# Side-chain recognition between a minibinder and a bacterial transcriptional repressor

The target is a bacterial transcriptional repressor, or one domain of it: MAHAKVCRKKKMSCENSTIDALKNIDHRLTPQRLLLLSAIRHSGEHVTVTQIYDEVKTSYPFIDISTVYRNVNILRELRLISEIHRPDGEHLYEWVGTNIHIHTVCRICNSMQEINSQYLDSITEDVLSDFGFKIDVDHLAISGICSACQLESGANSDD

The starting minibinder is: SSRLAGMSLEELIEEMRRRLREAGKLNEVEITEEKFRPTVEILRALGIKVEGDRIYLTEDDVKKYSREDEIVLASIVYKVARELLRKRKAAQQ

The predicted pose of the binder on its target:
Amino acid sequence: MAHAKVCRKKKMSCENSTIDALKNIDHRLTPQRLLLLSAIRHSGEHVTVTQIYDEVKTSYPFIDISTVYRNVNILRELRLISEIHRPDGEHLYEWVGTNIHIHTVCRICNSMQEINSQYLDSITEDVLSDFGFKIDVDHLAISGICSACQLESGANSDD
Amino acid sequence: SSRLAGMSLEELIEEMRRRLREAGKLNEVEITEEKFRPTVEILRALGIKVEGDRIYLTEDDVKKYSREDEIVLASIVYKVARELLRKRKAAQQ
């Protein structure tokens, strides 16, 4: 994170990071960012940056892909969309909405499951209380093995 | 000061067309195949008042953005106003 690197070398840079964060809050939603956010919401699916671009350019061809990449990153920083990292390294994005949920990703078959964030409530509360760390559940993907792959693993297991 | 806030849907459509033409983007906006139509939700998220089928766009709503974002906003307002007008005419039949 740029703020950590800047703070060590320059005392004023920590204050500048705070001012920049406040300015970002003041200008967080622009017409372009909302257009991209609406396109992500309207898709109803998990989408790549390229898919977002293809959707938006059908109606606003004067917007270029570099602008889409930058604004998607800002929407993620604003926590209006979540980023889902897949085993192949391709990032997917989805609208956060009013139902905050987490994704599990099976490392064997790449299946994904949405789980209500309430299943992490006690963990997030305890980690904050005990370690002062605030977990960002709206950006969380948990790797594991789905029930089908567990069954296959057990079925193929040599006892 | 501008009289944007008092404009009807029809007037707002023509004013957005004028601004898009002045920016050299009207042809791109009008000939583009529309797979996705923006809704009033986008305008409300930007803090623009929309009540029923009326859009209360002000110059303050426009002036707070960069020139590039003003053009995108004009495109959004243009398309939303046209959709609201289309729905109004359909409801009258």

All structures and outcomes here are computed predictions, not laboratory measurements.

1. The first mutant swaps binder Thr32 to His and Asp69 to Leu. Thr32 touches target Pro61, while Asp69 rests on target Pro31 and hydrogen-bonds to the Gln32 backbone. In silico, the mutant greatly underperforms the starting design, which remains the template. No reliable pose emerges. Leucine cannot supply that hydrogen bond, but either swap may be responsible.

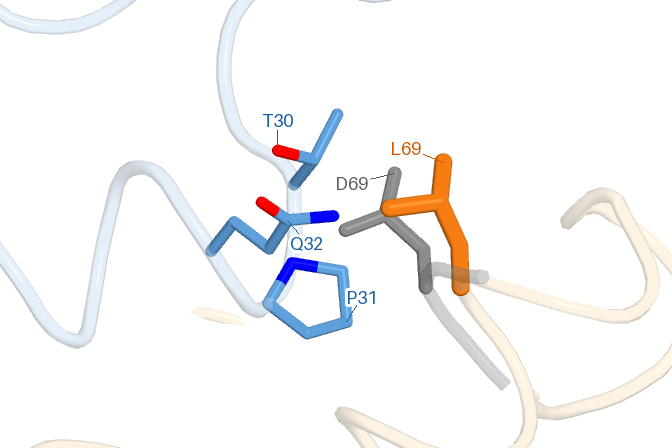
Asp69 (gray) to Leu (orange), overlaid on the earlier pose, with target Thr30, Pro31 and Gln32 (blue). Each close-up shows one of several predicted models, with close polar atoms joined by dashes; the text follows the consensus of the predictions, so the two can differ.

2. Binder Leu46 to Val is paired with Lys79 to Leu. Leu46, in helix 2, covers target Thr30, Pro31 and Leu34; Lys79, in helix 4, meets target Tyr60 and hydrogen-bonds to the Ser59 backbone. This mutant also underperforms by a wide margin. Valine reaches only target Leu34, and the new leucine finds no lasting partner, suggesting that both helices lose support.

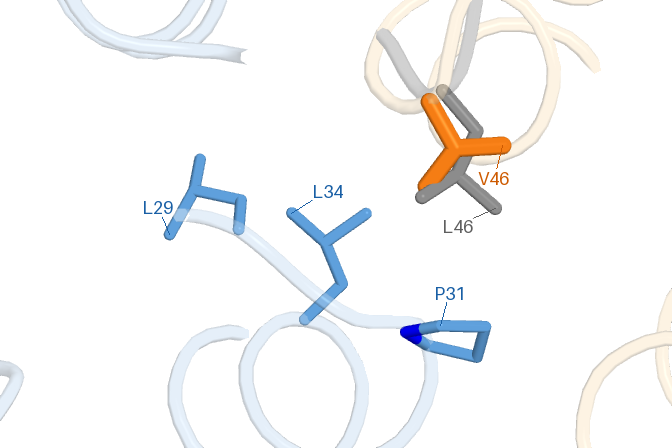
Leu46 to Val, with target Leu29, Pro31 and Leu34.

3. Binder Asp69 to Tyr and Lys79 to Phe replace the side chains that hydrogen-bond to the target backbone at Gln32 and Ser59. The pair severely underperforms in silico. The binder cannot be placed with confidence, perhaps because bulky rings cannot reproduce those polar contacts.

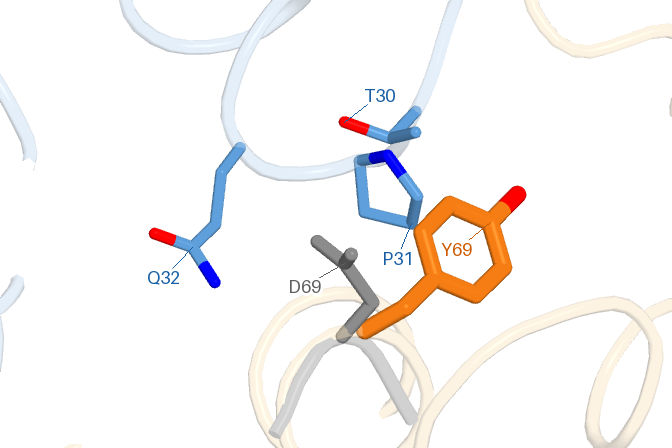
Asp69 to Tyr, overlaid on the earlier pose, with target Thr30, Pro31 and Gln32.

4. Binder Glu70 to Gln neutralizes a helix 4 residue with no persistent target contact. The mutant outperforms the template in silico and replaces it. Glutamine makes no persistent contact either, so the contacts leave the gain unexplained.

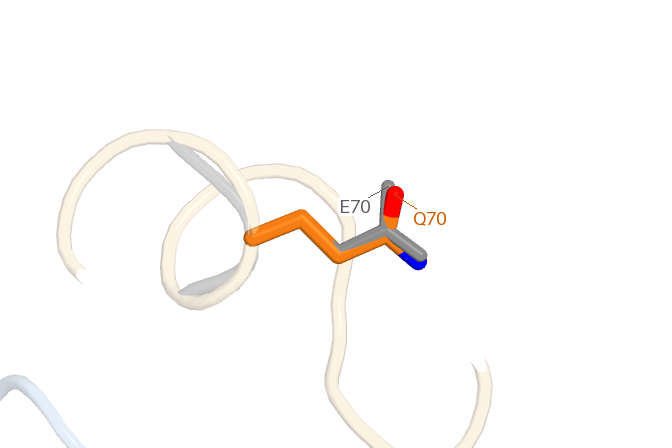
Glu70 to Gln, with no target residue near enough to draw.

5. Binder Asp69 to Glu lengthens the side chain that meets target Pro31 and the Gln32 backbone. It underperforms the template. Glutamate lies against target Thr30, Pro31 and Gln32 without the backbone hydrogen bond, and binder Tyr65 leaves target Thr30. Since the charge is unchanged, aspartate's shorter reach probably matters.

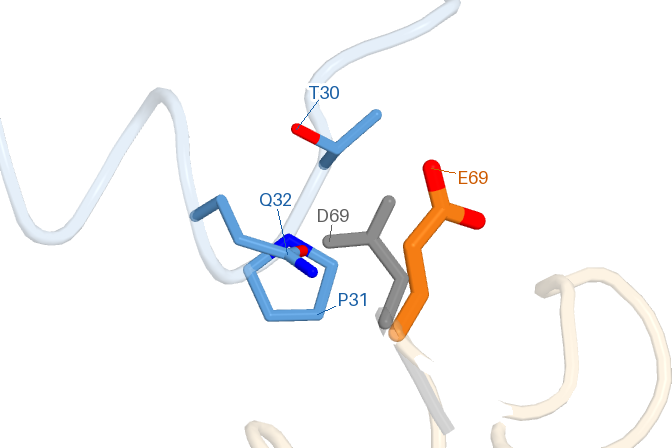
Asp69 to Glu, with target Thr30, Pro31 and Gln32.

6. Binder helix 2 receives Phe36 to Tyr and Leu46 to Arg. In the current template, Phe36 touches target Leu35, Ser38, Ala39 and Tyr60, and Leu46 touches target Thr30, Pro31 and Leu34. In silico, the combination underperforms. Tyrosine hydrogen-bonds to target Ser38 and the Leu35 backbone, and arginine to the target backbone at Asp26 and Leu29. These bonds may not repay the lost nonpolar packing, including that of binder Leu46 on target Pro31.

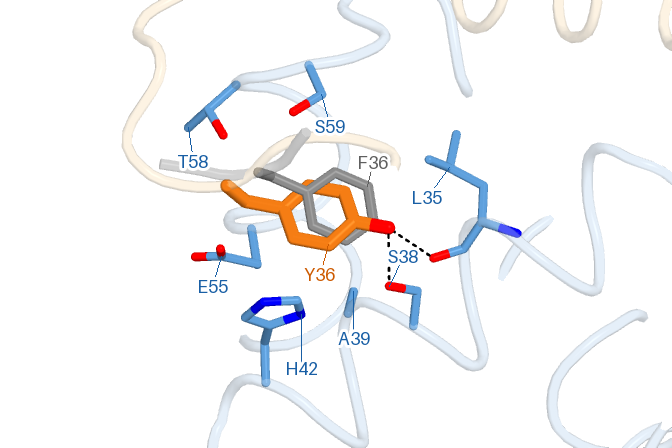
Phe36 to Tyr, with target Leu35, Ser38, Ala39 and Ser59.

7. The swaps are binder Glu41 to Asn and Ser75 to Asn. Glu41 has no stable partner in this template, while Ser75 sits against target Tyr60. The mutant greatly underperforms. Asn41 stays unengaged, Asn75 only grazes target Ser59 and Tyr60, and binder Lys79 loses its hydrogen bond to the target backbone. The larger amide may fit poorly at position 75, though its effect is not isolated.

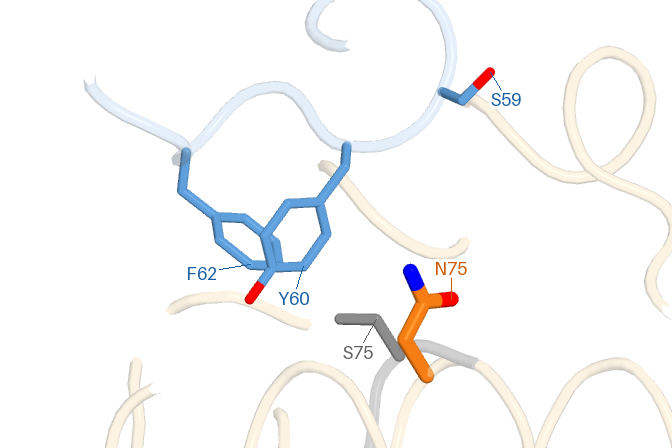
Ser75 to Asn, with target Ser59, Tyr60 and Phe62.

8. Binder Ile42 to Leu accompanies Lys79 to Gly. Ile42 contacts target Leu34, and Lys79 engages target Ser59 and Tyr60. Together they underperform in silico. Leucine keeps the Leu34 contact, but glycine holds nothing, and binder Ser75 parts from target Tyr60. Removing lysine seems the likelier cause.

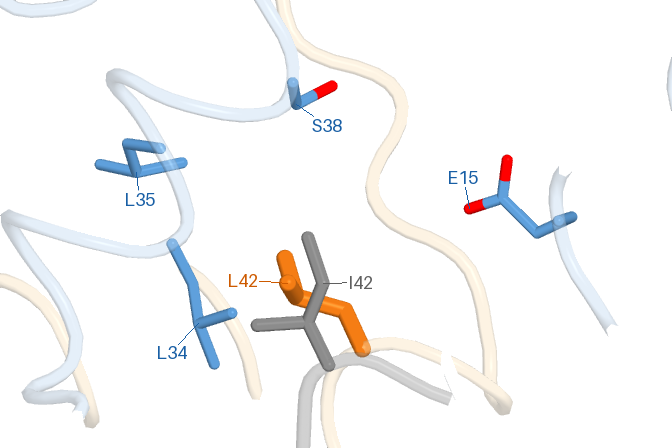
Ile42 to Leu, with target Leu34, Leu35 and Ser38.

9. This mutant carries binder Glu28 to Val and Val72 to Leu. Glu28, in a loop, touches target Pro61; Val72 nestles among target Pro31, Phe62 and Ile63. It underperforms heavily. Val28 adds target Phe62, while Leu72 trades target Phe62 and Ile63 for Gln32, Leu35 and Tyr60. Binder Leu73 loses target Pro31, so the extra bulk may unsettle helix 4.

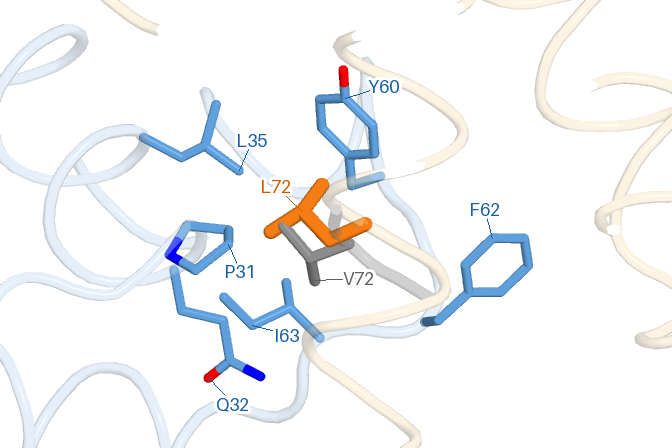
Val72 to Leu, with target Pro31, Gln32, Leu35, Tyr60, Phe62 and Ile63.

10. Glu33 to Ile and Lys35 to Glu alter binder helix 2, where Glu33 skims target Thr58 and Lys35 lies against target Glu55. The result greatly underperforms in silico. Ile33 has no lasting contact, and Glu35 only brushes target Thr58. Replacing a positive charge with a negative one near target Glu55 plausibly contributes.

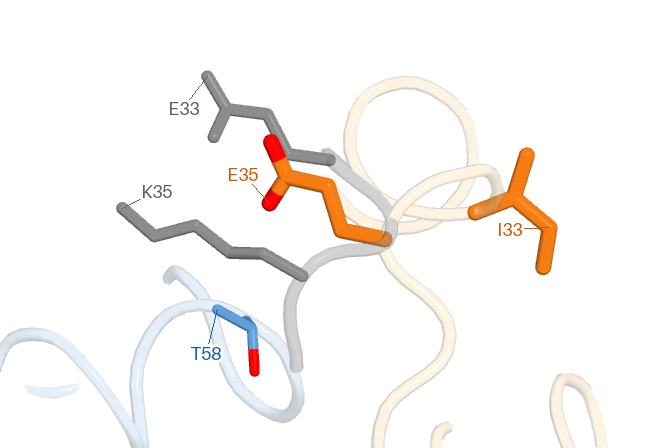
Lys35 to Glu and Glu33 to Ile, with target Thr58.

11. Binder Lys25 to Arg comes with Pro38 to Glu. Lys25 leans from a loop onto target Phe62, and Pro38, in helix 2, scarcely reaches target Tyr60. The mutant outperforms in silico and becomes the template. The pose shifts: arginine keeps Phe62, and binder Asn27 gains target Pro61 and Phe62. Glu38 forms a salt bridge with target Arg41 and hydrogen bonds with target Ser38 and His42, a polar network that may explain the gain.

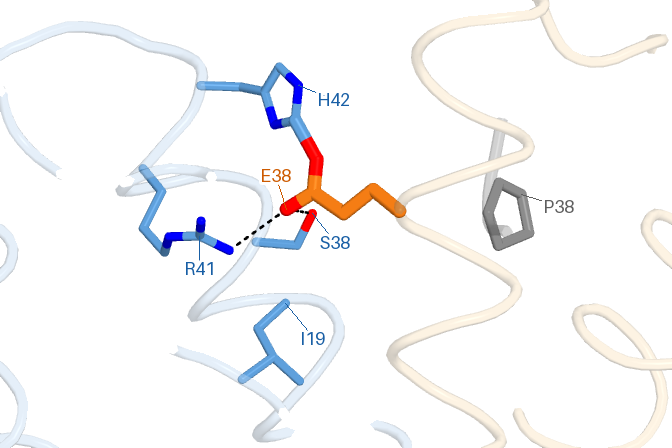
Pro38 to Glu, with target Ser38, Arg41 and His42.

12. Binder Glu68 to Gln neutralizes a helix 4 side chain hydrogen-bonded to target Tyr60. Performance is about level, and the template stays. Glutamine merely brushes target Gln32, while binder Ile71, Val72 and Ser75 gain target Phe62, possibly offsetting the lost bond.

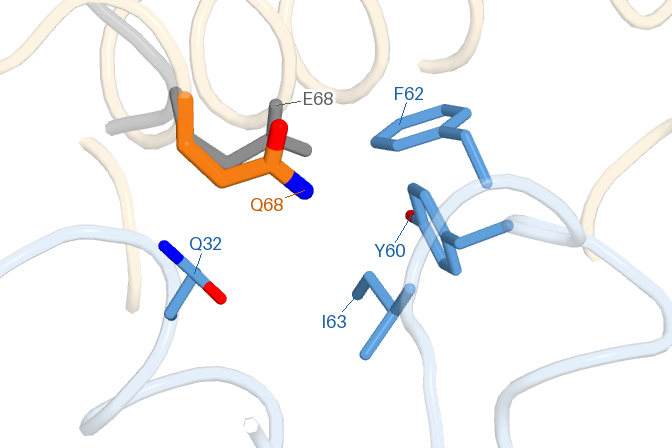
Glu68 to Gln, with target Gln32, Tyr60 and Phe62.

13. Binder Arg25 to Lys restores the original residue against target Phe62. The mutant roughly matches the template, which keeps arginine. Lysine makes the same contact, and this reversal points to Pro38 to Glu as the source of mutant 11's gain.

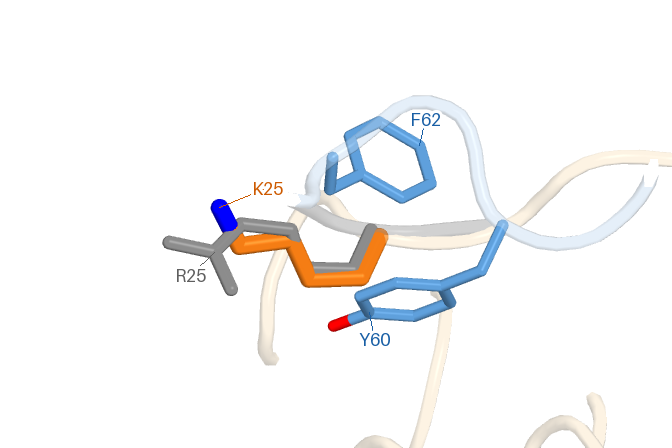
Arg25 to Lys, with target Tyr60 and Phe62.

14. Binder Ile42 to Phe enlarges a side chain resting on target Leu34 and Leu35. It makes little difference in silico and is not kept. The ring meets target Leu22, Leu34 and Ser38, but binder Ala45 loses target Leu34, suggesting an even exchange of packing.

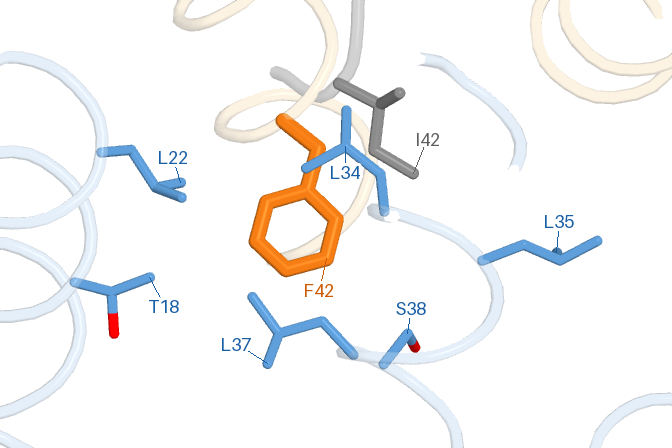
Ile42 to Phe, with target Leu22, Leu34, Leu35 and Ser38.

15. Binder Arg25 to Glu reverses the charge beside target Phe62. The mutant is about on par with the template, which stands. Glutamate also lies against the ring, so this contact probably depends on the side chain's carbon atoms more than its charge.

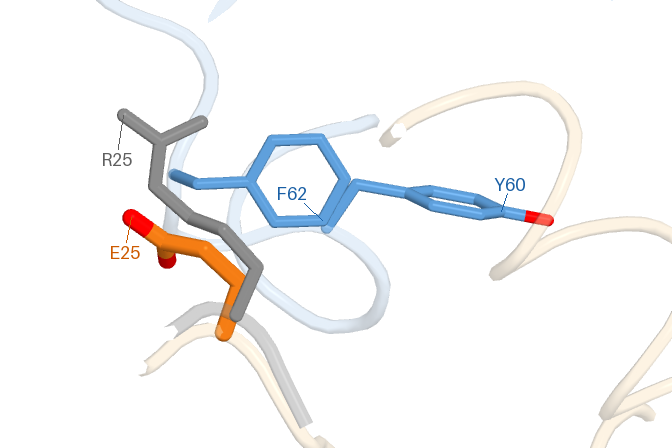
Arg25 to Glu, with target Tyr60 and Phe62.

16. Binder Arg25 to Leu joins Glu41 to Leu. Arg25 touches target Phe62, while Glu41 has no regular partner. The pair performs much like the template and is not carried forward. Leu25 retains target Phe62, again suggesting a tolerant contact, and Leu41 reaches target Asp20 without evident benefit.

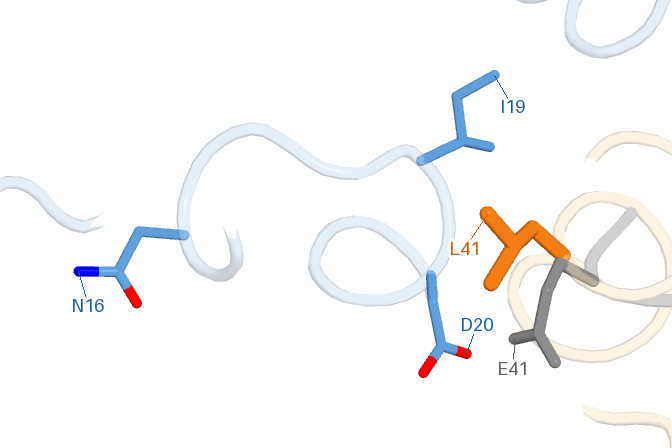
Glu41 to Leu, with target Asn16, Ile19 and Asp20.

17. Binder helix 2 takes Thr39 to Phe and Ala45 to Asp. Thr39 makes no sustained contact, and Ala45 touches target Leu34. Outperforming in silico, this mutant becomes the template. Phe39 settles against target Leu35 and Ser59, and Asp45 keeps Leu34. Binder Glu38 loses its hydrogen bonds to target Ser38 and His42 and approaches the like charge of target Glu55. New aromatic packing may outweigh these costs, although neither swap is tested alone.

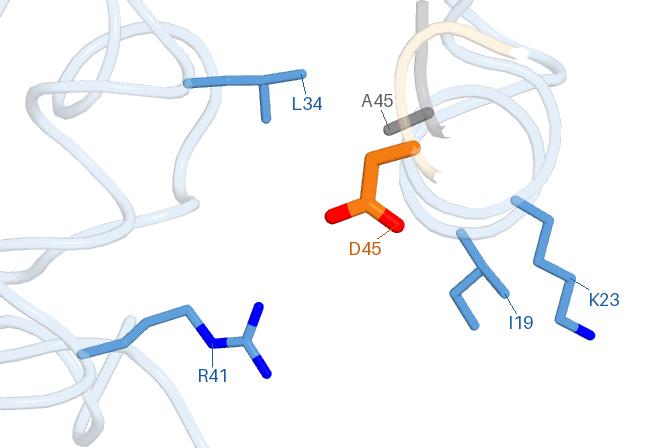
Ala45 to Asp, with target Ile19, Lys23, Leu34 and Arg41.

The best design is mutant 17, which carries Lys25 to Arg, Pro38 to Glu, Thr39 to Phe, Ala45 to Asp and Glu70 to Gln. It greatly outperforms the starting design in silico, with a confidently predicted interface.

Its sequence is: SSRLAGMSLEELIEEMRRRLREAGRLNEVEITEEKFREFVEILRDLGIKVEGDRIYLTEDDVKKYSREDQIVLASIVYKVARELLRKRKAAQQ

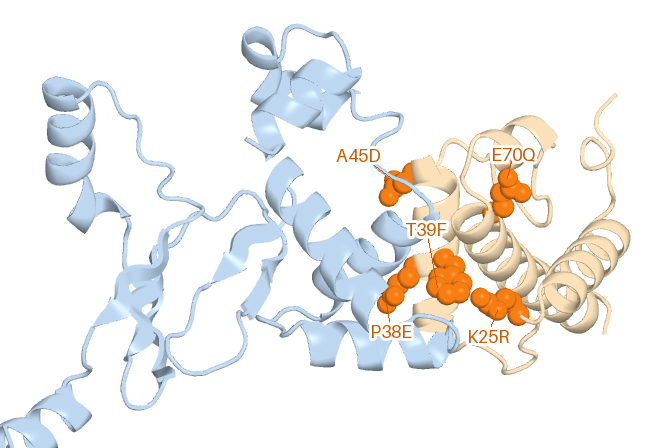
The final complex, with the target pale blue, the binder pale orange and side chains that differ from the start as orange spheres.

The predictions favor a binder that covers target Pro31, Leu34 and Leu35 with nonpolar side chains: Leu46, Val72, Leu73 and Ile or Phe at 42. Binder Phe39 extends this cover and is favored together with Asp45. They also favor well-placed polar groups: a short Asp69 for the target's Gln32 backbone, Glu38 near target Arg41 and His42, and a positive Lys35 opposite target Glu55. In the final model, binder Glu41 supplies the salt bridge to target Arg41. A small Ser75 appears to suit target Tyr60, Gln is preferred to Glu at binder position 70, and position 25 accepts varied side chains against target Phe62.

The predictions disfavor lengthening binder Asp69. On the less certain evidence of paired swaps, they also disfavor shortening or charging Leu46, enlarging Val72 or Ser75, reversing the charge of Lys35, and replacing Lys79 with a nonpolar residue or glycine, although that lysine is not among the final model's contacts.